# Reading a nanobody interface with a DUF7344 protein

The target is a DUF7344 domain-containing protein from Halalkalicoccus jeotgali, and the sequence shown may be one domain of it. The binder is a nanobody, and numbering runs sequentially along each chain rather than following an antibody scheme.

Target sequence: MATISEEVRTMSEADIETELSLSDIYMLLSNERRLIVIELLARDRSEWDKRDLARELVTRTKGEGHSYSDYQNAHVSLIQTHLPKLRDHGVIRAGGDGERRLDPISPGPAFDLVLNAKNGAALAMSAERALGEGKTGESA

Starting nanobody: DVQLQASGGGSVQAGGSLRLSCVASQNLFSFIREGWYRQVPGSQRERVALISDYWTSYAGSVEGRFTISRDNAKNSIYLQMNNLKPEDSAVYYCRAGSDNSYWGQGTQVTVSS

Predicted structure:
């Protein structure tokens, strides 16, 4: 009876361990657009399409006054760079068929690992700011 | 918990119009996006229209015919459906969500040719 449960758990854990190193996590978290995509999917874990992600991305980076060219740049960067990187590392599930369609987009098996790494870094940064303010007045 | 109540469904001839309403029990601004989905028996729910603070998006099959809107003062979202076709017949559900999706009870839309 535990065999099916063990097989699913073992395969998922092995996939994560064999495909995602600490260096991979740093690379994935090194880009503002990828950080925003991860946050959007954390805020609403249902399926997204790439146009909606691009619309949210451009608004969060350029504001409401962004141009259509800004939207196009965000959309192209998602298609050509960011969604493939996230998918290839198991952070998202994207598309059904090859590289051409990346919709629908949803959290993948490594999503929570990478989200937790992101949140841990944010927590550490907050603790460092509080320590710096209390100790040195450096940010005064 | 957020409660959503959908209404406005009914029967209409092809080419007709209907307006769906969904009222939430609390403010919708805490959700990143809200919208309408539809389901034909035996199929998965499919996205129809979504709205956020600064954009709307539509399934290709309804673009140009359906318009989603939101009234935050009334905690409501709406779907104006024009030029209805028999293939638009479904149960329509409103959704607001995070990692916990909140769904309305559904409202039947039936379009006869």
């Amino acid at each position: 009876m535990a065999t099916i449960s063990e097989e699913v758990r073992t395969m998922s854990e092995a996939d994560i361990e064999t495909e995602l190193s600490l260096s991979d996590i740093y690379m994935l978290l090194s880009n503002e657009r990828r950080l925003i995509v991860i946050e959007l999917l954390a805020r609403d874990r249902s399926e997204w399409d790439k146009r909606d992600l691009a619309r949210e991305l451009v608004t969060r980076t350029k504001g409401e006054g962004h141009s259509y060219s800004d939207y196009q740049n965000a959309h192209v960067s998602l298609i050509q760079t960011h969604l493939p990187k996230l998918r290839d590392h198991g952070v998202i599930r994207a598309g059904g068929d090859g590289e051409r369609r990346l919709d629908p987009i949803s959290p993948g098996p490594a999503f929570d690992l990478v989200l937790n790494a992101k949140n841990g870094a944010a927590l550490a940064m907050s603790a460092e700011r509080a320590l710096g303010e209390g100790k040195t007045g450096e940010s005064a | 918990d957020v409660q959503l109540q959908a209404s406005g469904g009914g029967s209409v001839q092809a080419g007709g119009s209907l307006r769906l309403s969904c009222v939430a029990s609390q403010n919708l601004f805490s959700f990143i996006r809200e919208g309408w989905y539809r389901q034909v028996p035996g199929s998965q729910r499919e996205r129809v229209a979504l709205i956020s603070d600064y954009w709307t998006s539509y399934a290709g099959s309804v673009e140009g015919r359906f318009t989603i809107s939101r009234d935050n003062a009334k905690n409501s979202i709406y779907l104006q459906m024009n030029n209805l076709k028999p293939e638009d017949s479904a149960v329509y559900y409103c959704r607001a969500g995070s990692d916990n999706s909140y769904w309305g009870q559904g409202t039947q839309v039936t379009v006869s040719s």

The site on the target includes helical residues L40, R43, D52, R55, E56 and T59 and loop residues D44, S46, E47, W48 and E64. It is rich in acidic groups, with some basic and nonpolar surface among them.

At the start, the nanobody's first binding loop, CDR1, lays I32 against target L40, R43 and W48. Its neighbor R33 and the CDR3 residue R95 form salt bridges with target D44, while W55 in CDR2 rests on target D52, R55 and E56.

All structures here are computed, and every outcome reflects a model's rating of the predicted interface rather than a measurement. Each design is made from the running best and compared with it.

## Design 1: positions 53 and 54

Two CDR2 substitutions, D to S at position 53 and Y to A at position 54, together rank higher than the start and become the running best. Binder D53 has no steady contact, whereas serine grazes target E64. Alanine packs against target T59 and E64, as the tyrosine does. Elsewhere, binder R47 loses its salt bridge to target D52, and binder W55 stops packing against target E56.

Removing a negative charge near a glutamate could help, as could trimming a bulky ring, but neither substitution is tested alone.

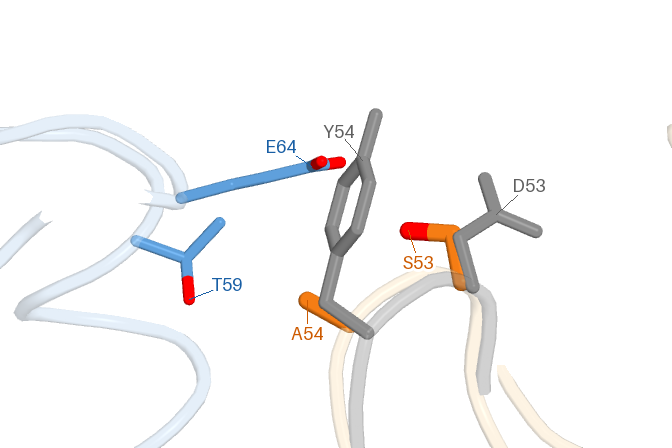
D to S at position 53 and Y to A at position 54 beside target T59 and E64, with old side chains gray, new ones orange and target residues blue. Here and below, any dashes link polar atoms that lie close in one sampled model; some don't hold up in repeat predictions, and the text doesn't count them.

## Design 2: position 52

S to R at position 52, in CDR2, ranks far lower and is dropped. In the running best, the serine only brushes target E56. With arginine, the calculation finds no reliable binding arrangement. A positive charge looks attractive beside an acidic surface, but there may be no room for so long a side chain.

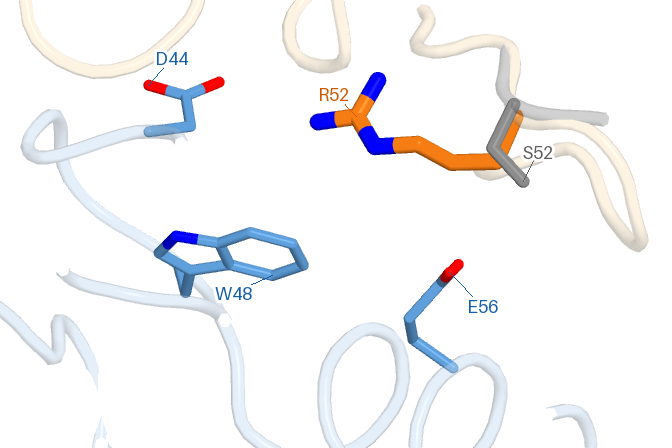
S to R at position 52, laid onto the earlier design's pose, with target D44, W48 and E56.

## Design 3: position 97

G to A at position 97, in CDR3, is favored by the calculation and joins the running best. Glycine hardly reaches target R43 and D44, while alanine packs against D44. Target R43 also gains a hydrogen bond from binder S98 and a salt bridge from binder D99, although packing is lost between binder I32 and target W48 and between binder R33 and target D44.

The added methyl group may both fill a small gap and restrict the backbone, steadying the neighboring residues against the target.

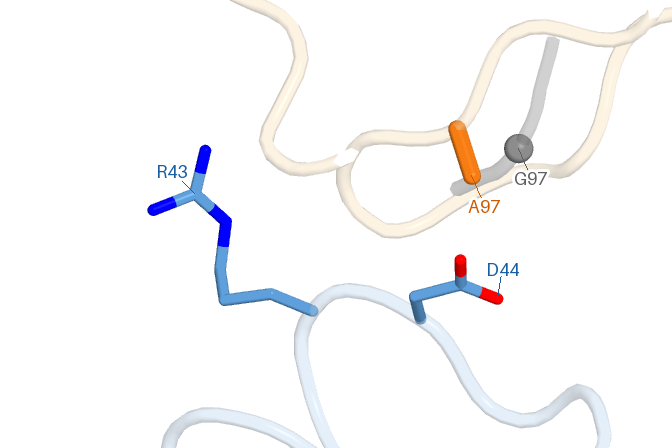
G to A at position 97, with target R43 and D44.

## Design 4: position 30

S to R at position 30, in CDR1, ranks about the same and is not kept. The serine's backbone hydrogen bond to target R43 disappears, and arginine finds no lasting partner. That bond therefore seems dispensable.

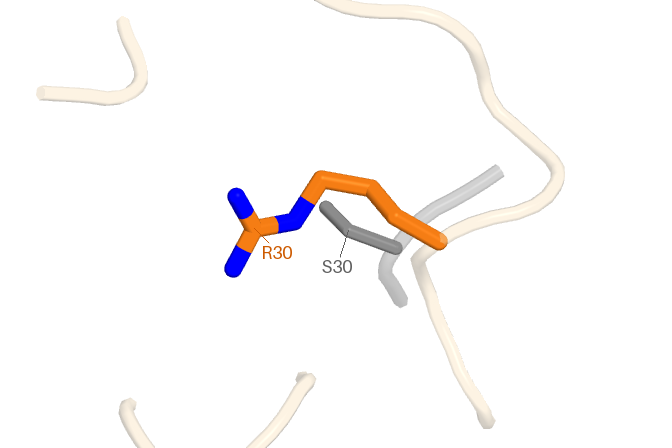
S to R at position 30, with no target residue close enough to draw.

## Design 5: positions 53 and 98

Combining S to D at position 53 in CDR2 with S to N at position 98 in CDR3 leaves the ranking essentially level, so the running best stays. Aspartate grazes target E64 and asparagine hydrogen-bonds to target R43, each like the serine it replaces. Binder D99 loses its salt bridge to target R43, while binder R33 regains packing against target D44.

The harmless return of aspartate hints that position 54 matters more in design 1, though the present substitutions could be offsetting each other.

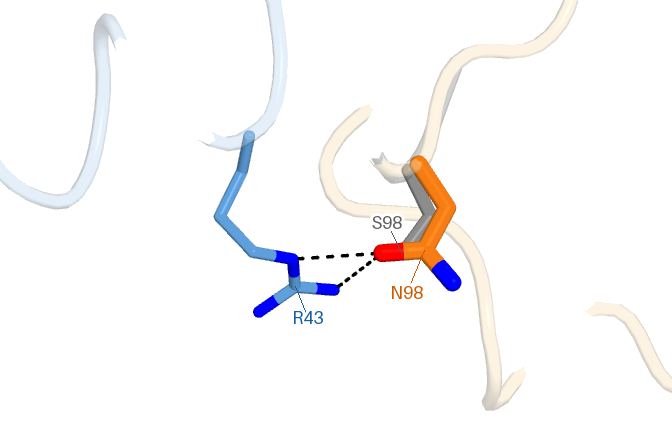
S to N at position 98, with target R43.

## Design 6: positions 95 and 97

R to V at position 95 and A to Q at position 97, both in CDR3, are strongly disfavored by the calculation and discarded. In the running best, binder R95 forms a salt bridge with target D44 and a hydrogen bond with target S46, and binder A97 sits against D44. The variant cannot be placed with confidence. Valine lacks arginine's charge and glutamine may crowd the loop, so either could be responsible.

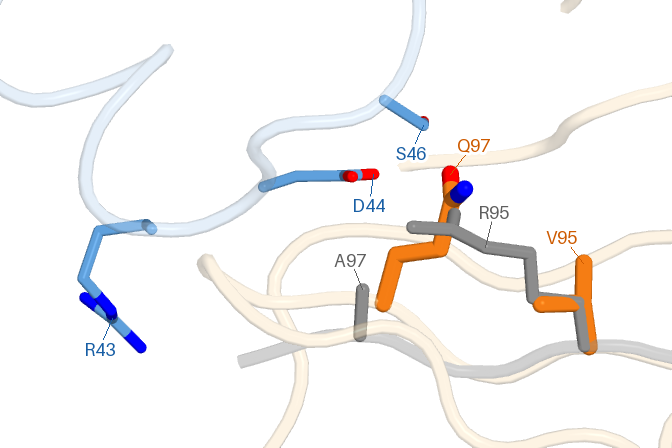
R to V at position 95 and A to Q at position 97, laid onto the earlier design's pose, with target R43, D44 and S46.

## Design 7: position 95

R to F at position 95 ranks far worse, leaving the running best in place. No dependable complex emerges. Phenylalanine is large, but it offers neither the charge nor the hydrogen-bond donors that arginine presents to target D44 and S46. Bulk alone appears insufficient here.

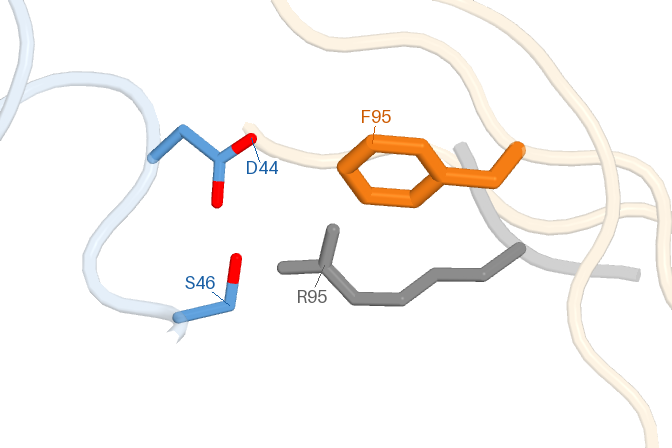
R to F at position 95, with target D44 and S46.

## Design 8: positions 97 and 99

A to Y at position 97 with D to P at position 99 underperforms badly in silico and is set aside. Beforehand, binder A97 lies against target D44, and binder D99 holds target R43 through a salt bridge and a hydrogen bond between their backbones. Afterward, the nanobody's placement is uncertain. Tyrosine may be too big, while proline constrains the loop and has no backbone NH to donate. Their effects cannot be separated.

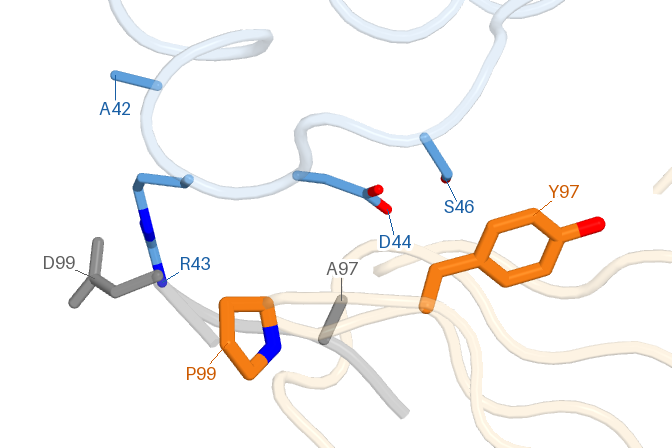
A to Y at position 97 and D to P at position 99, with target A42, R43, D44 and S46.

## Design 9: position 99

D to G at position 99 makes little difference to the ranking and is not carried forward. Glycine preserves the backbone hydrogen bond with target R43 but cannot form the salt bridge, and binder S98 also loses its hydrogen bond to that arginine. These lost contacts appear optional, at least with glycine in the loop.

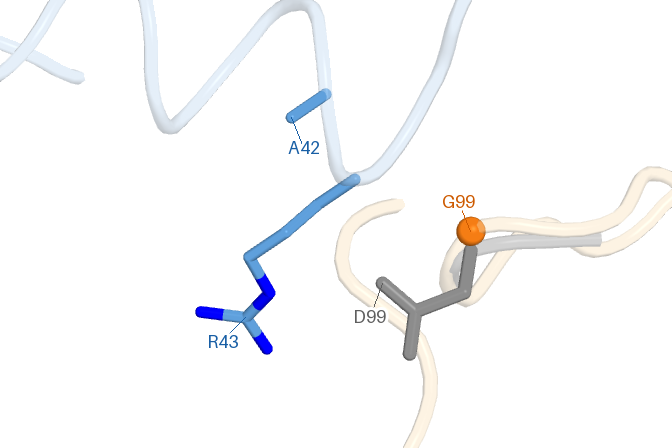
D to G at position 99, with target A42 and R43.

## Design 10: position 98

With S to P at position 98, the design ranks much lower and is dropped. Serine hydrogen-bonds to target R43, whereas the proline variant has no trustworthy docked structure. Since design 9 loses the same bond without evident cost, distortion of the CDR3 backbone by proline is the likelier explanation.

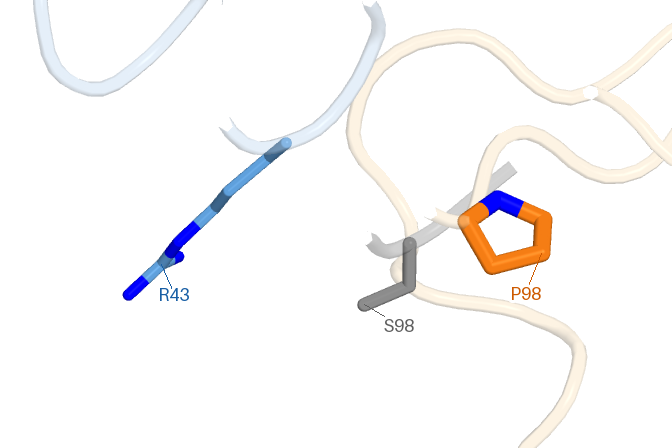
S to P at position 98, with target R43.

## Design 11: position 33

R to I at position 33, in CDR1, is predicted to bind far more weakly and is not kept. The arginine forms a salt bridge with target D44, hydrogen-bonds to target S46 and the backbone of E47, and lies against target W48. With isoleucine, the model settles on no convincing complex. A short, branched hydrocarbon might supply some packing, but it cannot reproduce the polar network.

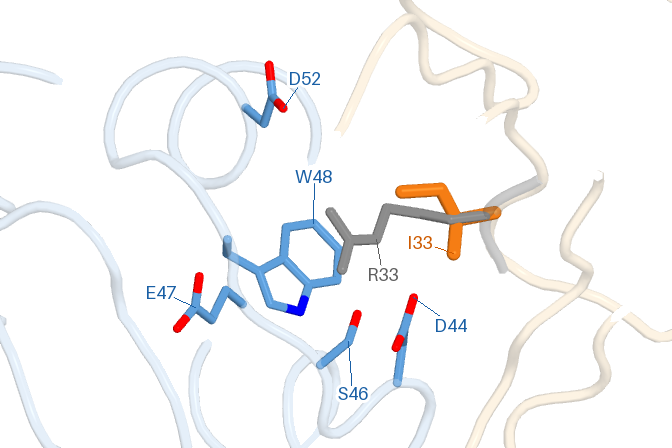
R to I at position 33, laid onto the earlier design's pose, with target D44, S46, E47, W48 and D52.

## Design 12: position 57

S to N at position 57, in CDR2, ranks far worse, so serine stays. Serine hydrogen-bonds to target D52. Asparagine does too, and it also packs against that residue and hydrogen-bonds to target D49. Meanwhile, binder W55 regains packing against target E56, and binder A54 loses its packing against target T59.

The larger side chain may shift CDR2, but the contacts do not clearly explain so large a drop. Added contacts need not improve a design.

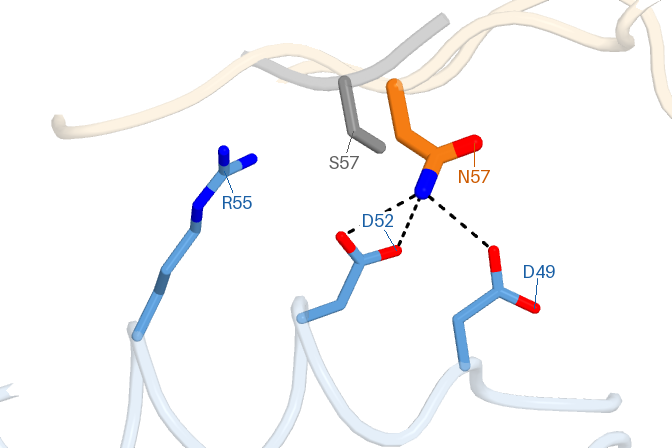
S to N at position 57, with target D49, D52 and R55.

## Design 13: position 54

A to V at position 54 ranks roughly level with the running best and does not replace it. Valine meets target T59 and E64, as alanine does. Binder R33 and W55 gain packing against target D44 and E56, respectively, while the binder's framework residue R47 loses its salt bridge to target D49. Either compact nonpolar side chain seems to suit this spot.

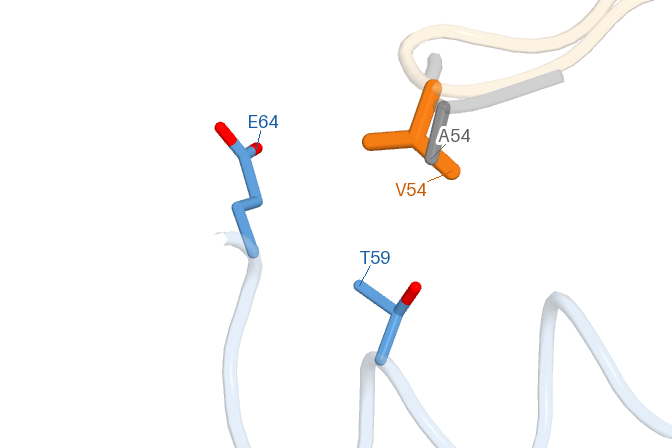
A to V at position 54, with the old binder laid onto the new pose beside target T59 and E64.

## Design 14: position 33

The calculation strongly disfavors R to M at position 33, and arginine is retained. The variant yields no reliable binding geometry. Methionine is long and flexible enough that it might lie along target W48, but it cannot replace arginine's bonds to target D44, S46 and E47. Taken with isoleucine, this suggests that the charged, hydrogen-bonding tip is what matters.

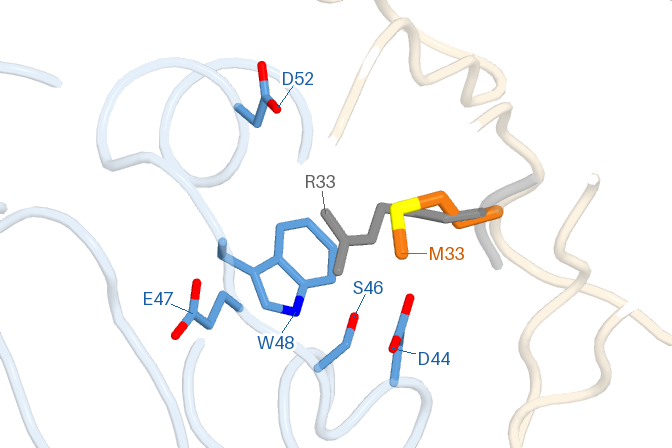
R to M at position 33, laid onto the earlier design's pose, with target D44, S46, E47, W48 and D52.

## Design 15: position 99

D to E at position 99 underperforms by a wide margin in silico and is discarded. Glutamate keeps the backbone hydrogen bond with target R43 but loses the salt bridge, and binder S98 loses its bond to that arginine. Glycine gives up the same contacts without penalty, so they do not explain the result. Perhaps the longer side chain is hard to accommodate with its charge unpaired.

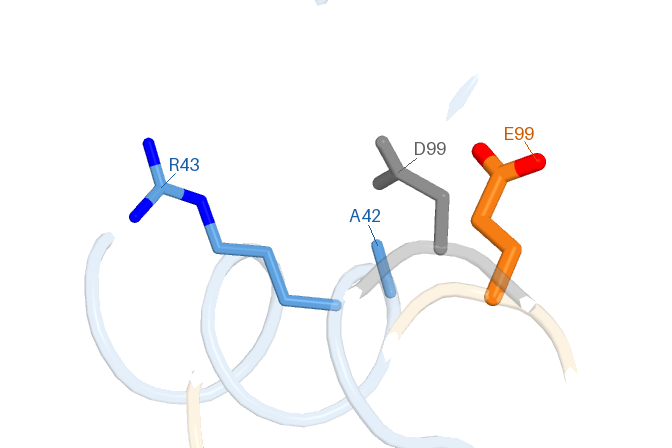
D to E at position 99, with target A42 and R43.

## Design 16: position 29

F to D at position 29, in CDR1, outperforms the running best in silico and is carried forward. Neither residue makes steady contact with the target, so direct interactions offer no explanation. An indirect effect on the loop carrying binder I32 and R33 is possible.

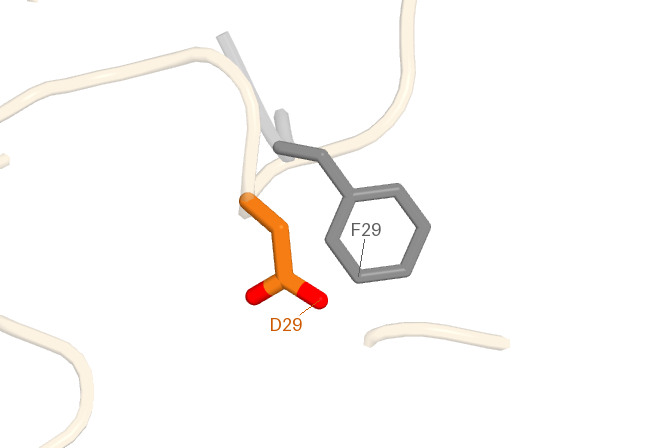
F to D at position 29, with no target residue close enough to draw.

## Design 17: position 95

R to T at position 95 ranks far lower, and the running best is unchanged. The model cannot dock this variant with any certainty. Threonine can form hydrogen bonds, but it lacks the reach and charge with which arginine engages target D44 and S46. As with valine and phenylalanine, losing those interactions is a plausible cause.

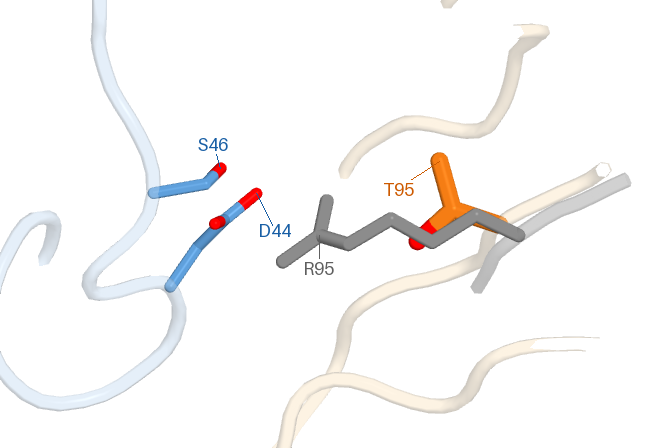
R to T at position 95, with target D44 and S46.

## The best design overall

Design 16 is the best overall, ranking far higher than the start and with a confidently predicted interface. It carries F to D at position 29, D to S at position 53, Y to A at position 54 and G to A at position 97.

Final nanobody: DVQLQASGGGSVQAGGSLRLSCVASQNLDSFIREGWYRQVPGSQRERVALISSAWTSYAGSVEGRFTISRDNAKNSIYLQMNNLKPEDSAVYYCRAASDNSYWGQGTQVTVSS

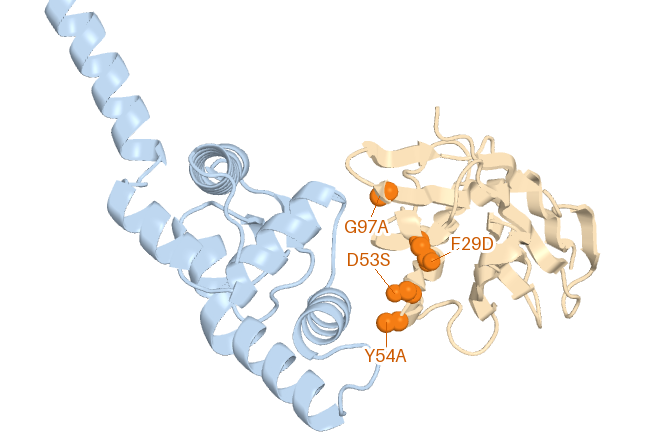
The whole final complex, with the target pale blue, the binder pale orange and the side chains that differ from the start as orange spheres.

## What this target wants from a binder

The predictions favor arginine at binder positions 33 and 95, where long, positively charged side chains meet target D44 and S46. Nearby, binder I32 supplies nonpolar packing against target L40, R43 and D44. Alanine is preferred to glycine at binder position 97, and the following S98 and D99 engage target R43, although glycine is tolerated at 99.

In CDR2, the favored arrangement pairs serine at 53 with alanine or valine at 54, against target T59, and keeps a small serine at 57 to bond with target D52. Binder W55 packs against target D52 and R55 and hydrogen-bonds to target E56, while the backbone of binder T56 bonds to target R55. Like I32, these two residues are never varied. Away from direct contact, aspartate is favored over phenylalanine at binder position 29.

The predictions argue against uncharged replacements at binder positions 33 and 95, arginine at 52, asparagine at 57, proline at 98 and glutamate at 99. Large residues at 97 and proline at 99 are also suspect, though they appear only in paired substitutions. Overall, the calculation favors keeping the two arginines on the target's acidic loop, with compact side chains at the nearby CDR2 and CDR3 positions tested.